The target is the acyl carrier protein of Mycoplasmopsis pullorum.

Target sequence: MNIKNEVLTKLQKISKKTVHENDQLKELNLDSLDIAELIVDIEQKYNVRVSDDELNQLKLVSDVVDLFEKLVSKK

Starting nanobody, numbered sequentially along the chain: QVQLVESGGGSVQAGGSLRLSCAASGKFISYFNYGWFRQAPGKEREGVAALLARSGSTYYADSVKGRFTVSLDNAKNTVYLQMNSLKPEDTALYYCAAWFGTSPDIFDLDSVEYWGQGTQVTVSA

The predicted pose of the binder on its target:
């Protein structure tokens, strides 16, 4: 189970850029469908749910990694 | 790729009712938040009602509280705005809106990712 690699791979596919953990999400030129694709795919794969407050706090790629690692570990 | 199509607008006398519909299509539409905004001639677009997907919470502008109700039919992927006790000042072009996630200001225009074409509501005195 490697949430970090899955998040990075999905973001690189969606953004068509090399993605690093310290990148800002806003710099990846993602629209709402891109964000939904990332979040919902991982939620469905691991049967976890991200709250609106948690979504609103995501700024860096590493924030996404950290959030899903936390959610999956608590499941 | 999300598409929003409004319907149900029209003319009505003050005190009357209308129900607006917004049919959503596209990927992940059941995960989006939906709202209604309106714009009267010469005025800024303003939020009217919102329904947040993840919490189920609804929000209303003060000017419409108690008169308007937003709802979602998941089976039809359709958002409704029931407008009762209509007033001439409710006359506007009404837009369906969709966005993913949330912001501190529920009616933040900059957070909206998808707009419908708008449907006209005209309320006669």
């Amino acid at each position: 189970m490697n949430i970090k690699n899955e998040v990075l791979t999905k973001l690189q596919k969606i953004s068509k850029k090399t993605v690093h953990e310290n990148d800002q999400l806003k710099e990846l030129n993602l629209d709402s469908l891109d964000i939904a694709e990332l979040i919902v795919d991982i939620e469905q794969k691991y049967n976890v749910r991200v709250s609106d407050d948690e979504l609103n706090q995501l700024k860096l790629v590493s924030d996404v990694v950290d959030l899903f690692e936390k959610l999956v570990s608590k499941k | 790729q999300v598409q929003l199509v409004e319907s149900g607008g029209g003319s009505v006398q003050a005190g009357g009712s209308l129900r607006l519909s917004c049919a959503a299509s596209g990927k992940f539409i059941s995960y989006f938040n939906y709202g209604w905004f309106r714009q009267a001639p010469g005025k800024e677009r303003e939020g009217v009602a919102a329904l947040l997907a993840r919490s189920g919470s609804t929000y209303y502008a003060d000017s419409v509280k108690g008169r308007f109700t937003v709802s979602l039919d998941n089976a039809k992927n359709t958002v409704y705005l029931q407008m009762n006790s209509l007033k001439p000042e409710d006359t506007a072009l009404y837009y369906c809106a969709a966005w993913f996630g949330t912001s501190p200001d529920i009616f933040d225009l900059d957070s909206v990712e998808y707009w419908g074409q708008g449907t006209q509501v005209t309320v006669s005195a």

All structures and outcomes here are computed, with each effect inferred by comparing predicted interfaces rather than measured.

The first candidate, with leucine in place of the binder's Tyr31, is predicted to underperform the starting design. In CDR1, the tyrosine rests against the target's Val40 and hydrogen bonds to its Gln44. Leucine is shorter and has no hydroxyl, so it probably cannot do both jobs, and the complex gets no reliable model.

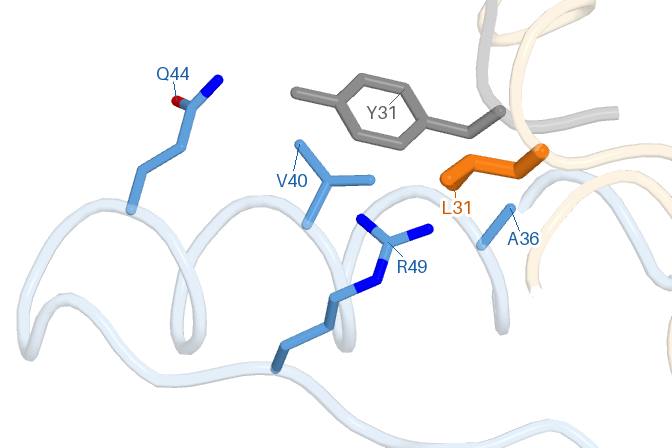
Leucine in place of Tyr31 near target Val40 and Gln44, with the old side chain gray, the new one orange and target residues blue. The close-ups each come from a single predicted structure, whose polar contacts are dashed; the text counts only contacts that most of the models share.

With tyrosine in place of the binder's Glu113, predicted binding is reduced. This CDR3 glutamate hydrogen bonds to the target's Ser32, whereas the mutant has no dependable placement. A bulky ring may be a poor substitute for a carboxylate beside that small polar residue.

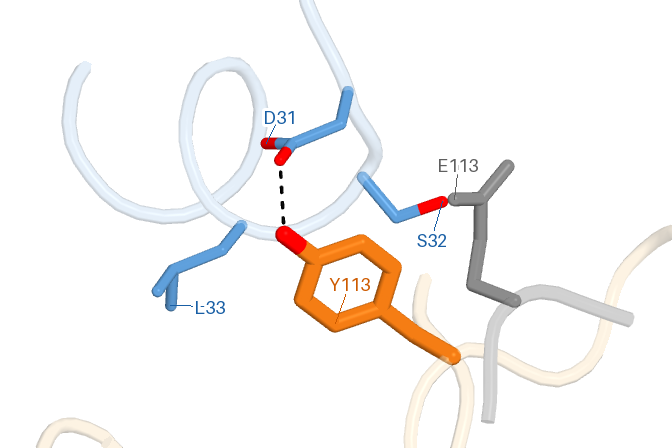
Tyrosine in place of Glu113, near target Asp31, Ser32 and Leu33.

Lysine in place of the binder's Arg54 is a predicted regression from the running best. From CDR2, the arginine forms a salt bridge with target Glu43, hydrogen bonds to the Val50 backbone and lies against Asp52 and Leu55, despite the like charge of Arg49 nearby. Lysine keeps the charge but yields no trustworthy complex, suggesting that arginine's broad guanidinium group is needed to engage several partners at once.

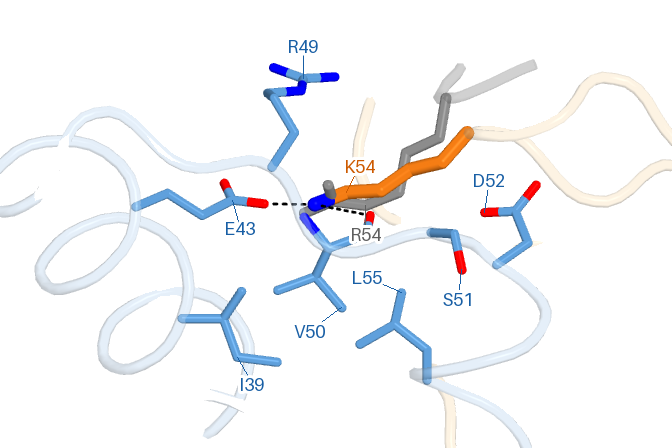
Lysine in place of Arg54, near target Glu43, Arg49, Val50, Asp52 and Leu55.

For leucine in place of the binder's Tyr31 together with methionine in place of Phe32, predicted binding goes down. The two rings cover target Val40, Ser32 and Leu33, with the tyrosine also bonding to Gln44. Without them the binder's position is uncertain. The leucine is already unfavorable alone, so methionine's own effect is unknown.

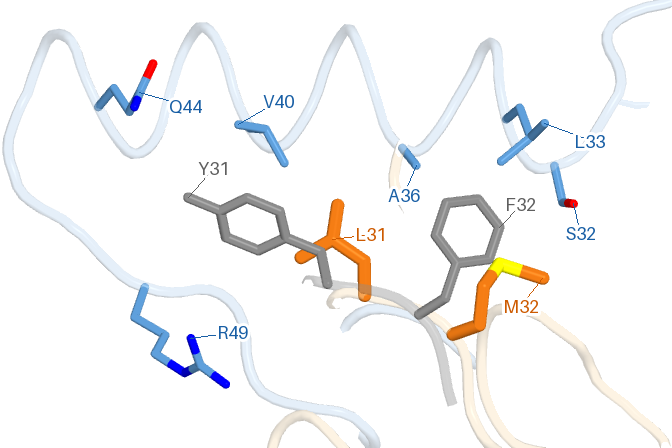
Leucine and methionine in place of Tyr31 and Phe32, near target Ser32, Leu33, Val40 and Gln44.

The candidate with leucine in place of the binder's Gly101 is predicted to outperform the running best. The CDR3 glycine makes no lasting contact, while leucine reaches the target's Ile35 and Leu55. Covering these hydrophobic side chains plausibly outweighs the loss of packing between binder Thr102 and target Asp52. This mutation is carried forward.

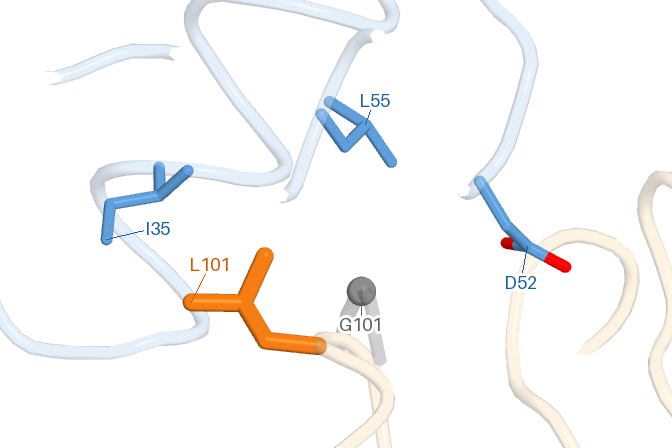
Leucine in place of Gly101, near target Ile35, Asp52 and Leu55.

With glycine in place of the binder's Ser55, modelled binding weakens. The serine only grazes target Asp52, yet its removal leaves no convincing pose. So faint a contact hardly explains this; glycine may loosen the CDR2 loop that presents Arg54.

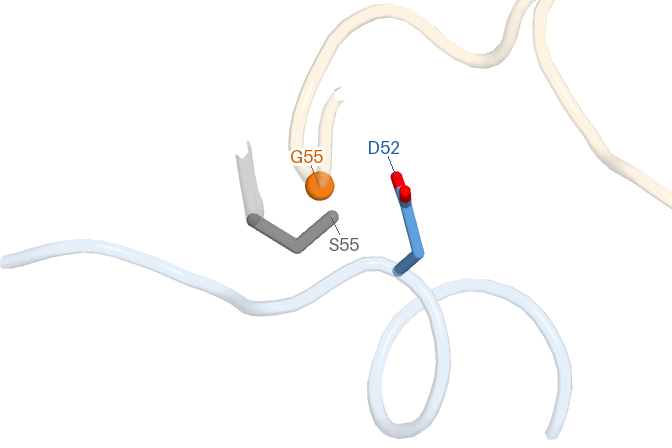
Glycine in place of Ser55, near target Asp52.

Isoleucine in place of the binder's Phe32, combined with methionine in place of Tyr114, is a predicted step back. Phe32 sits against target Leu33, which Tyr114 brushes from CDR3, and neither replacement holds a contact. Leaving Leu33 less covered is a likely cost, though the two mutations cannot be separated.

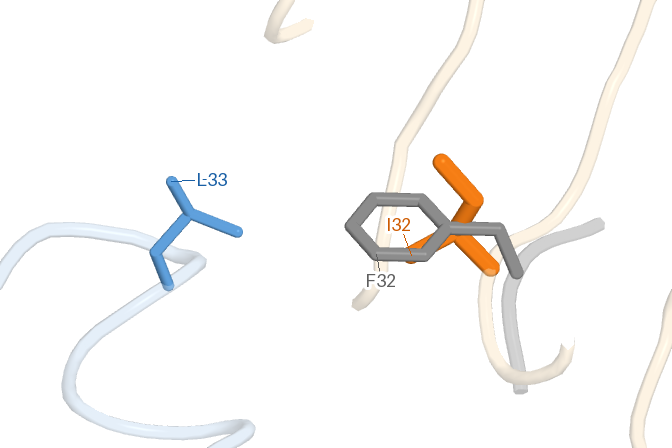
Isoleucine in place of Phe32, near target Leu33.

For lysine in place of the binder's Tyr31, expected binding falls. The tyrosine's contacts with target Val40 and Gln44 give way to an unresolved interface. Lysine can donate hydrogen bonds, but its flexible, charged side chain is probably a poor cover for valine.

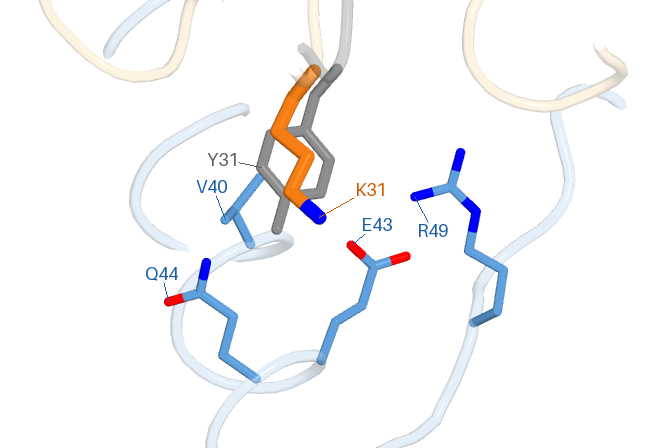
Lysine in place of Tyr31, near target Val40, Glu43, Gln44 and Arg49.

The candidate with arginine in place of the binder's Phe100 is predicted to underperform the running best by a wide margin. This CDR3 ring nestles against target Ile35, Ala36 and Leu55, and with arginine no reliable arrangement emerges. Burying a charge in that nonpolar patch is presumably costly, even on an acidic target.

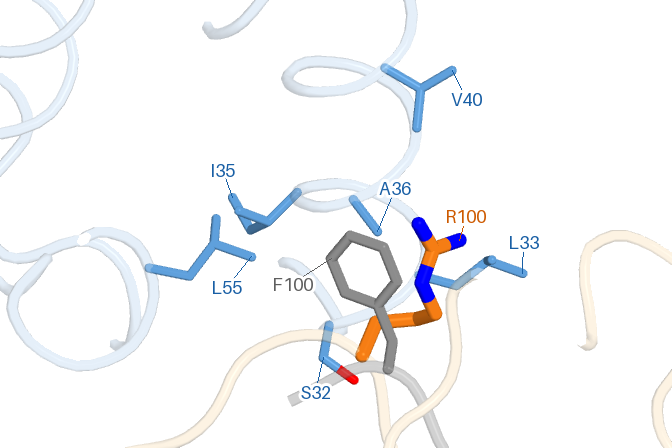
Arginine in place of Phe100, near target Ile35, Ala36 and Leu55.

With leucine in place of the binder's Phe28 and lysine in place of Leu101, predicted binding is enhanced. In CDR1, Leu28 keeps the phenylalanine's contacts with target Ala36 and Glu37 but trades Val40 for Leu33. Lys101 retains Leu55, presumably through its hydrocarbon stem, and lets go of Ile35. The binder's Lys27 also gains a salt bridge with target Glu37. That pairing may help, but neither mutation can be credited alone. Both are carried forward.

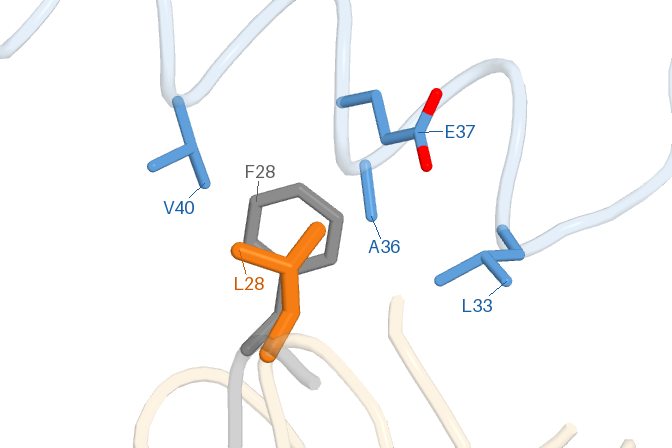
Leucine in place of Phe28, near target Leu33, Ala36, Glu37 and Val40.

Threonine in place of the binder's Ser55 is a computed regression. Serine lightly touches target Arg49 and Asp52, while threonine keeps neither contact. Binder Thr102 regains Asp52, but binder Ala53 loses a backbone hydrogen bond to Arg49. With glycine also unfavorable, serine may best support the shape of this loop.

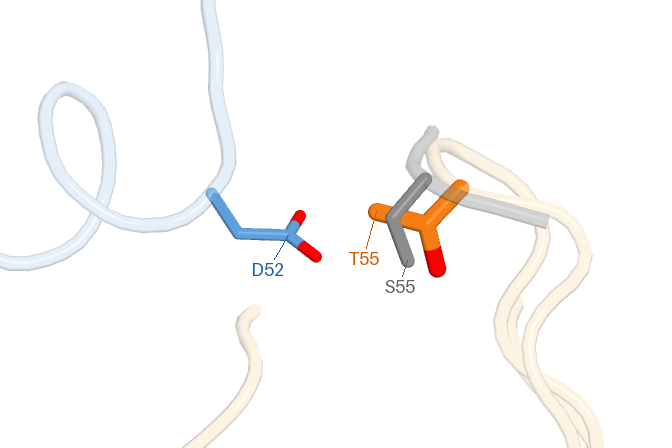
Threonine in place of Ser55, near target Asp52.

For phenylalanine in place of the binder's Tyr31, predicted binding drops sharply, and the complex cannot be modelled with confidence. The ring that meets target Val40 is preserved and only the hydroxyl is removed. This points to the hydrogen bond with Gln44 as a key part of tyrosine's contribution.

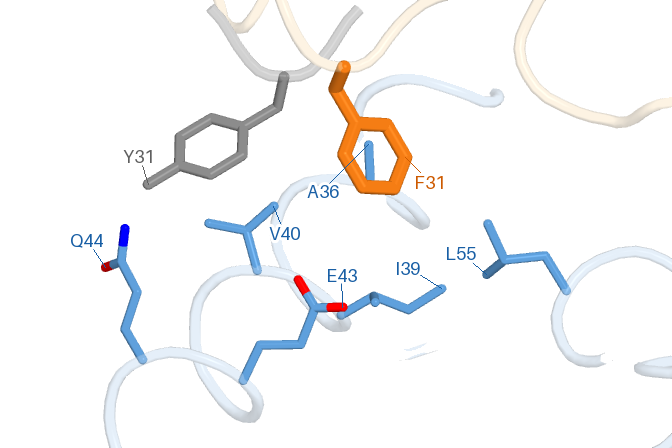
Phenylalanine in place of Tyr31, near target Val40, Glu43 and Gln44.

The candidate with aspartate in place of the binder's Glu113 is predicted to bind better than the running best. By now the glutamate merely leans on target Ser32, without its earlier hydrogen bond. Aspartate both packs and bonds there, perhaps because the shorter chain positions its carboxylate better. A backbone hydrogen bond between binder Thr102 and target Asn56 is lost. The aspartate is carried forward.

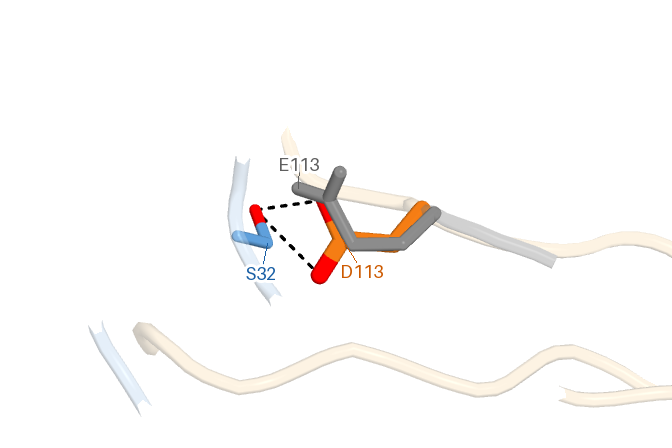
Aspartate in place of Glu113, near target Ser32.

With threonine in place of the binder's Leu28, modelled binding is greatly reduced. Leucine lies against target Leu33, Ala36 and Glu37, whereas threonine only skims Leu33 and Glu37. The salt bridge from binder Lys27 to Glu37 also disappears, and the return of Thr102's bond to Asn56 does not compensate. The position appears to need a larger hydrophobic side chain.

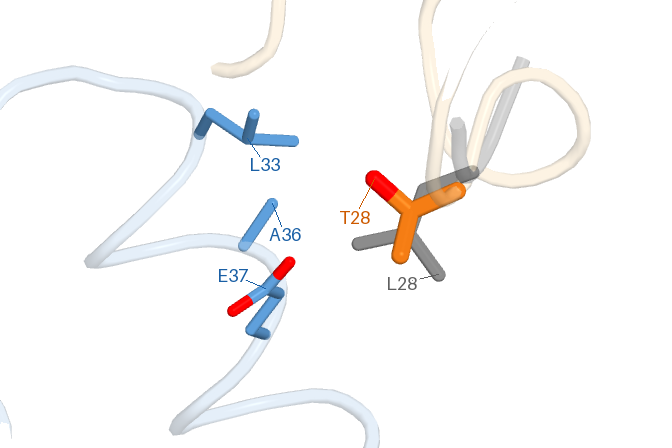
Threonine in place of Leu28, near target Leu33, Ala36 and Glu37.

Leucine in place of the binder's Tyr31, now tried on the current running best, is a large predicted regression. Tyrosine still engages target Val40 and Gln44, and leucine again leaves the docking uncertain. The gains made elsewhere do not seem to make those contacts dispensable.

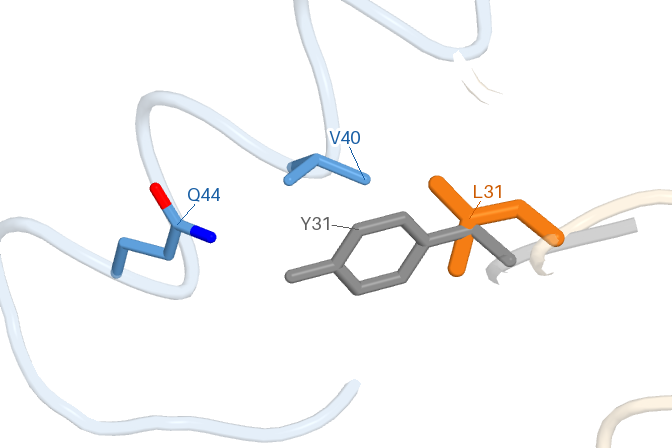
Leucine in place of Tyr31, near target Val40 and Gln44.

For lysine in place of the binder's Leu52, expected binding goes down. The CDR2 leucine scarcely meets target Asp52, while lysine forms a salt bridge with it, and binder Thr102 recovers its backbone bond to Asn56. These gains do not explain the outcome. An exposed ion pair may be worth little, or leucine may help support the loop.

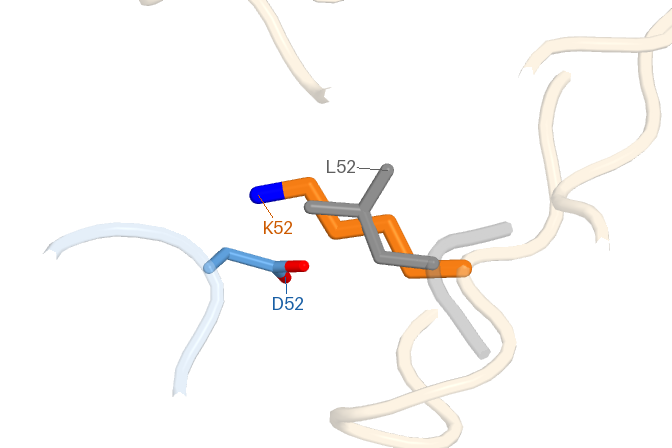
Lysine in place of Leu52, near target Asp52.

The candidate with leucine in place of the binder's Tyr31 and valine in place of Phe32 is predicted to fall far short of the running best. Tyr31 engages target Val40 and Gln44, Phe32 covers Leu33 and Ala36, and the double mutant finds no credible pose. The leucine alone causes a large drop, so valine's share cannot be judged.

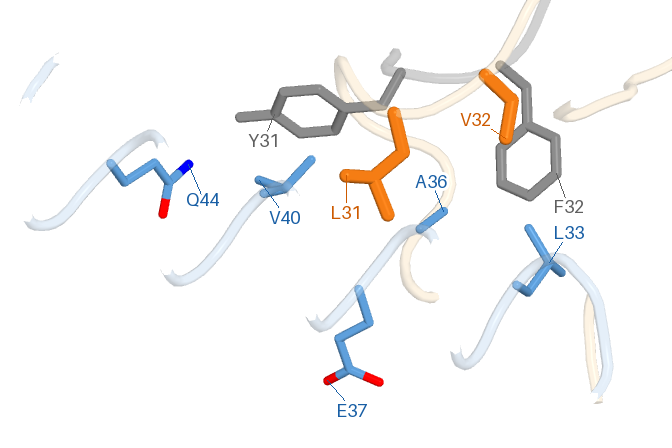
Leucine and valine in place of Tyr31 and Phe32, near target Leu33, Ala36, Val40 and Gln44.

The best design overall has leucine in place of Phe28, lysine in place of Gly101 and aspartate in place of Glu113. It is predicted to bind far better than the starting nanobody, with moderate confidence in the modelled interface.

Final sequence: QVQLVESGGGSVQAGGSLRLSCAASGKLISYFNYGWFRQAPGKEREGVAALLARSGSTYYADSVKGRFTVSLDNAKNTVYLQMNSLKPEDTALYYCAAWFKTSPDIFDLDSVDYWGQGTQVTVSA

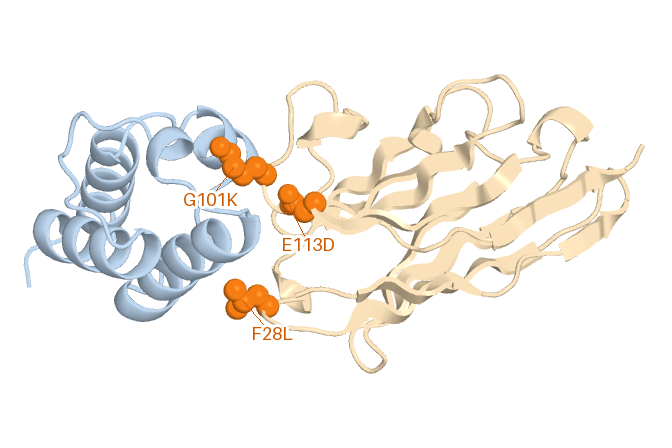
The whole final complex, with the target pale blue, the binder pale orange and the side chains that differ from the start as orange spheres.

The predictions favor a binder that covers the target's hydrophobic helical surface and meets the surrounding polar groups precisely. On the binder, Phe100 supplies a nonpolar ring against target Ile35, Ala36, Ile39 and Leu55, while Leu28 and Phe32 cover Leu33 and Ala36. Binder position 31 favors tyrosine, with a ring for Val40 and a hydroxyl for Gln44. Position 54 favors arginine, which reaches target Glu43 and the Val50 backbone together. At the edges, the binder's Lys27 pairs with Glu37, and its short, acidic Asp113 bonds to Ser32. Leucine improves on glycine at binder position 101, but lysine there is tested only alongside Leu28 and is not among the final design's main contacts.

The predictions argue against a charge at binder position 100, a small polar residue at 28, a bulky ring at 113, and even conservative replacements of Tyr31, Arg54 or Ser55. They also discourage lysine at binder position 52: on this acidic target, an extra salt bridge is not enough to ensure better predicted binding.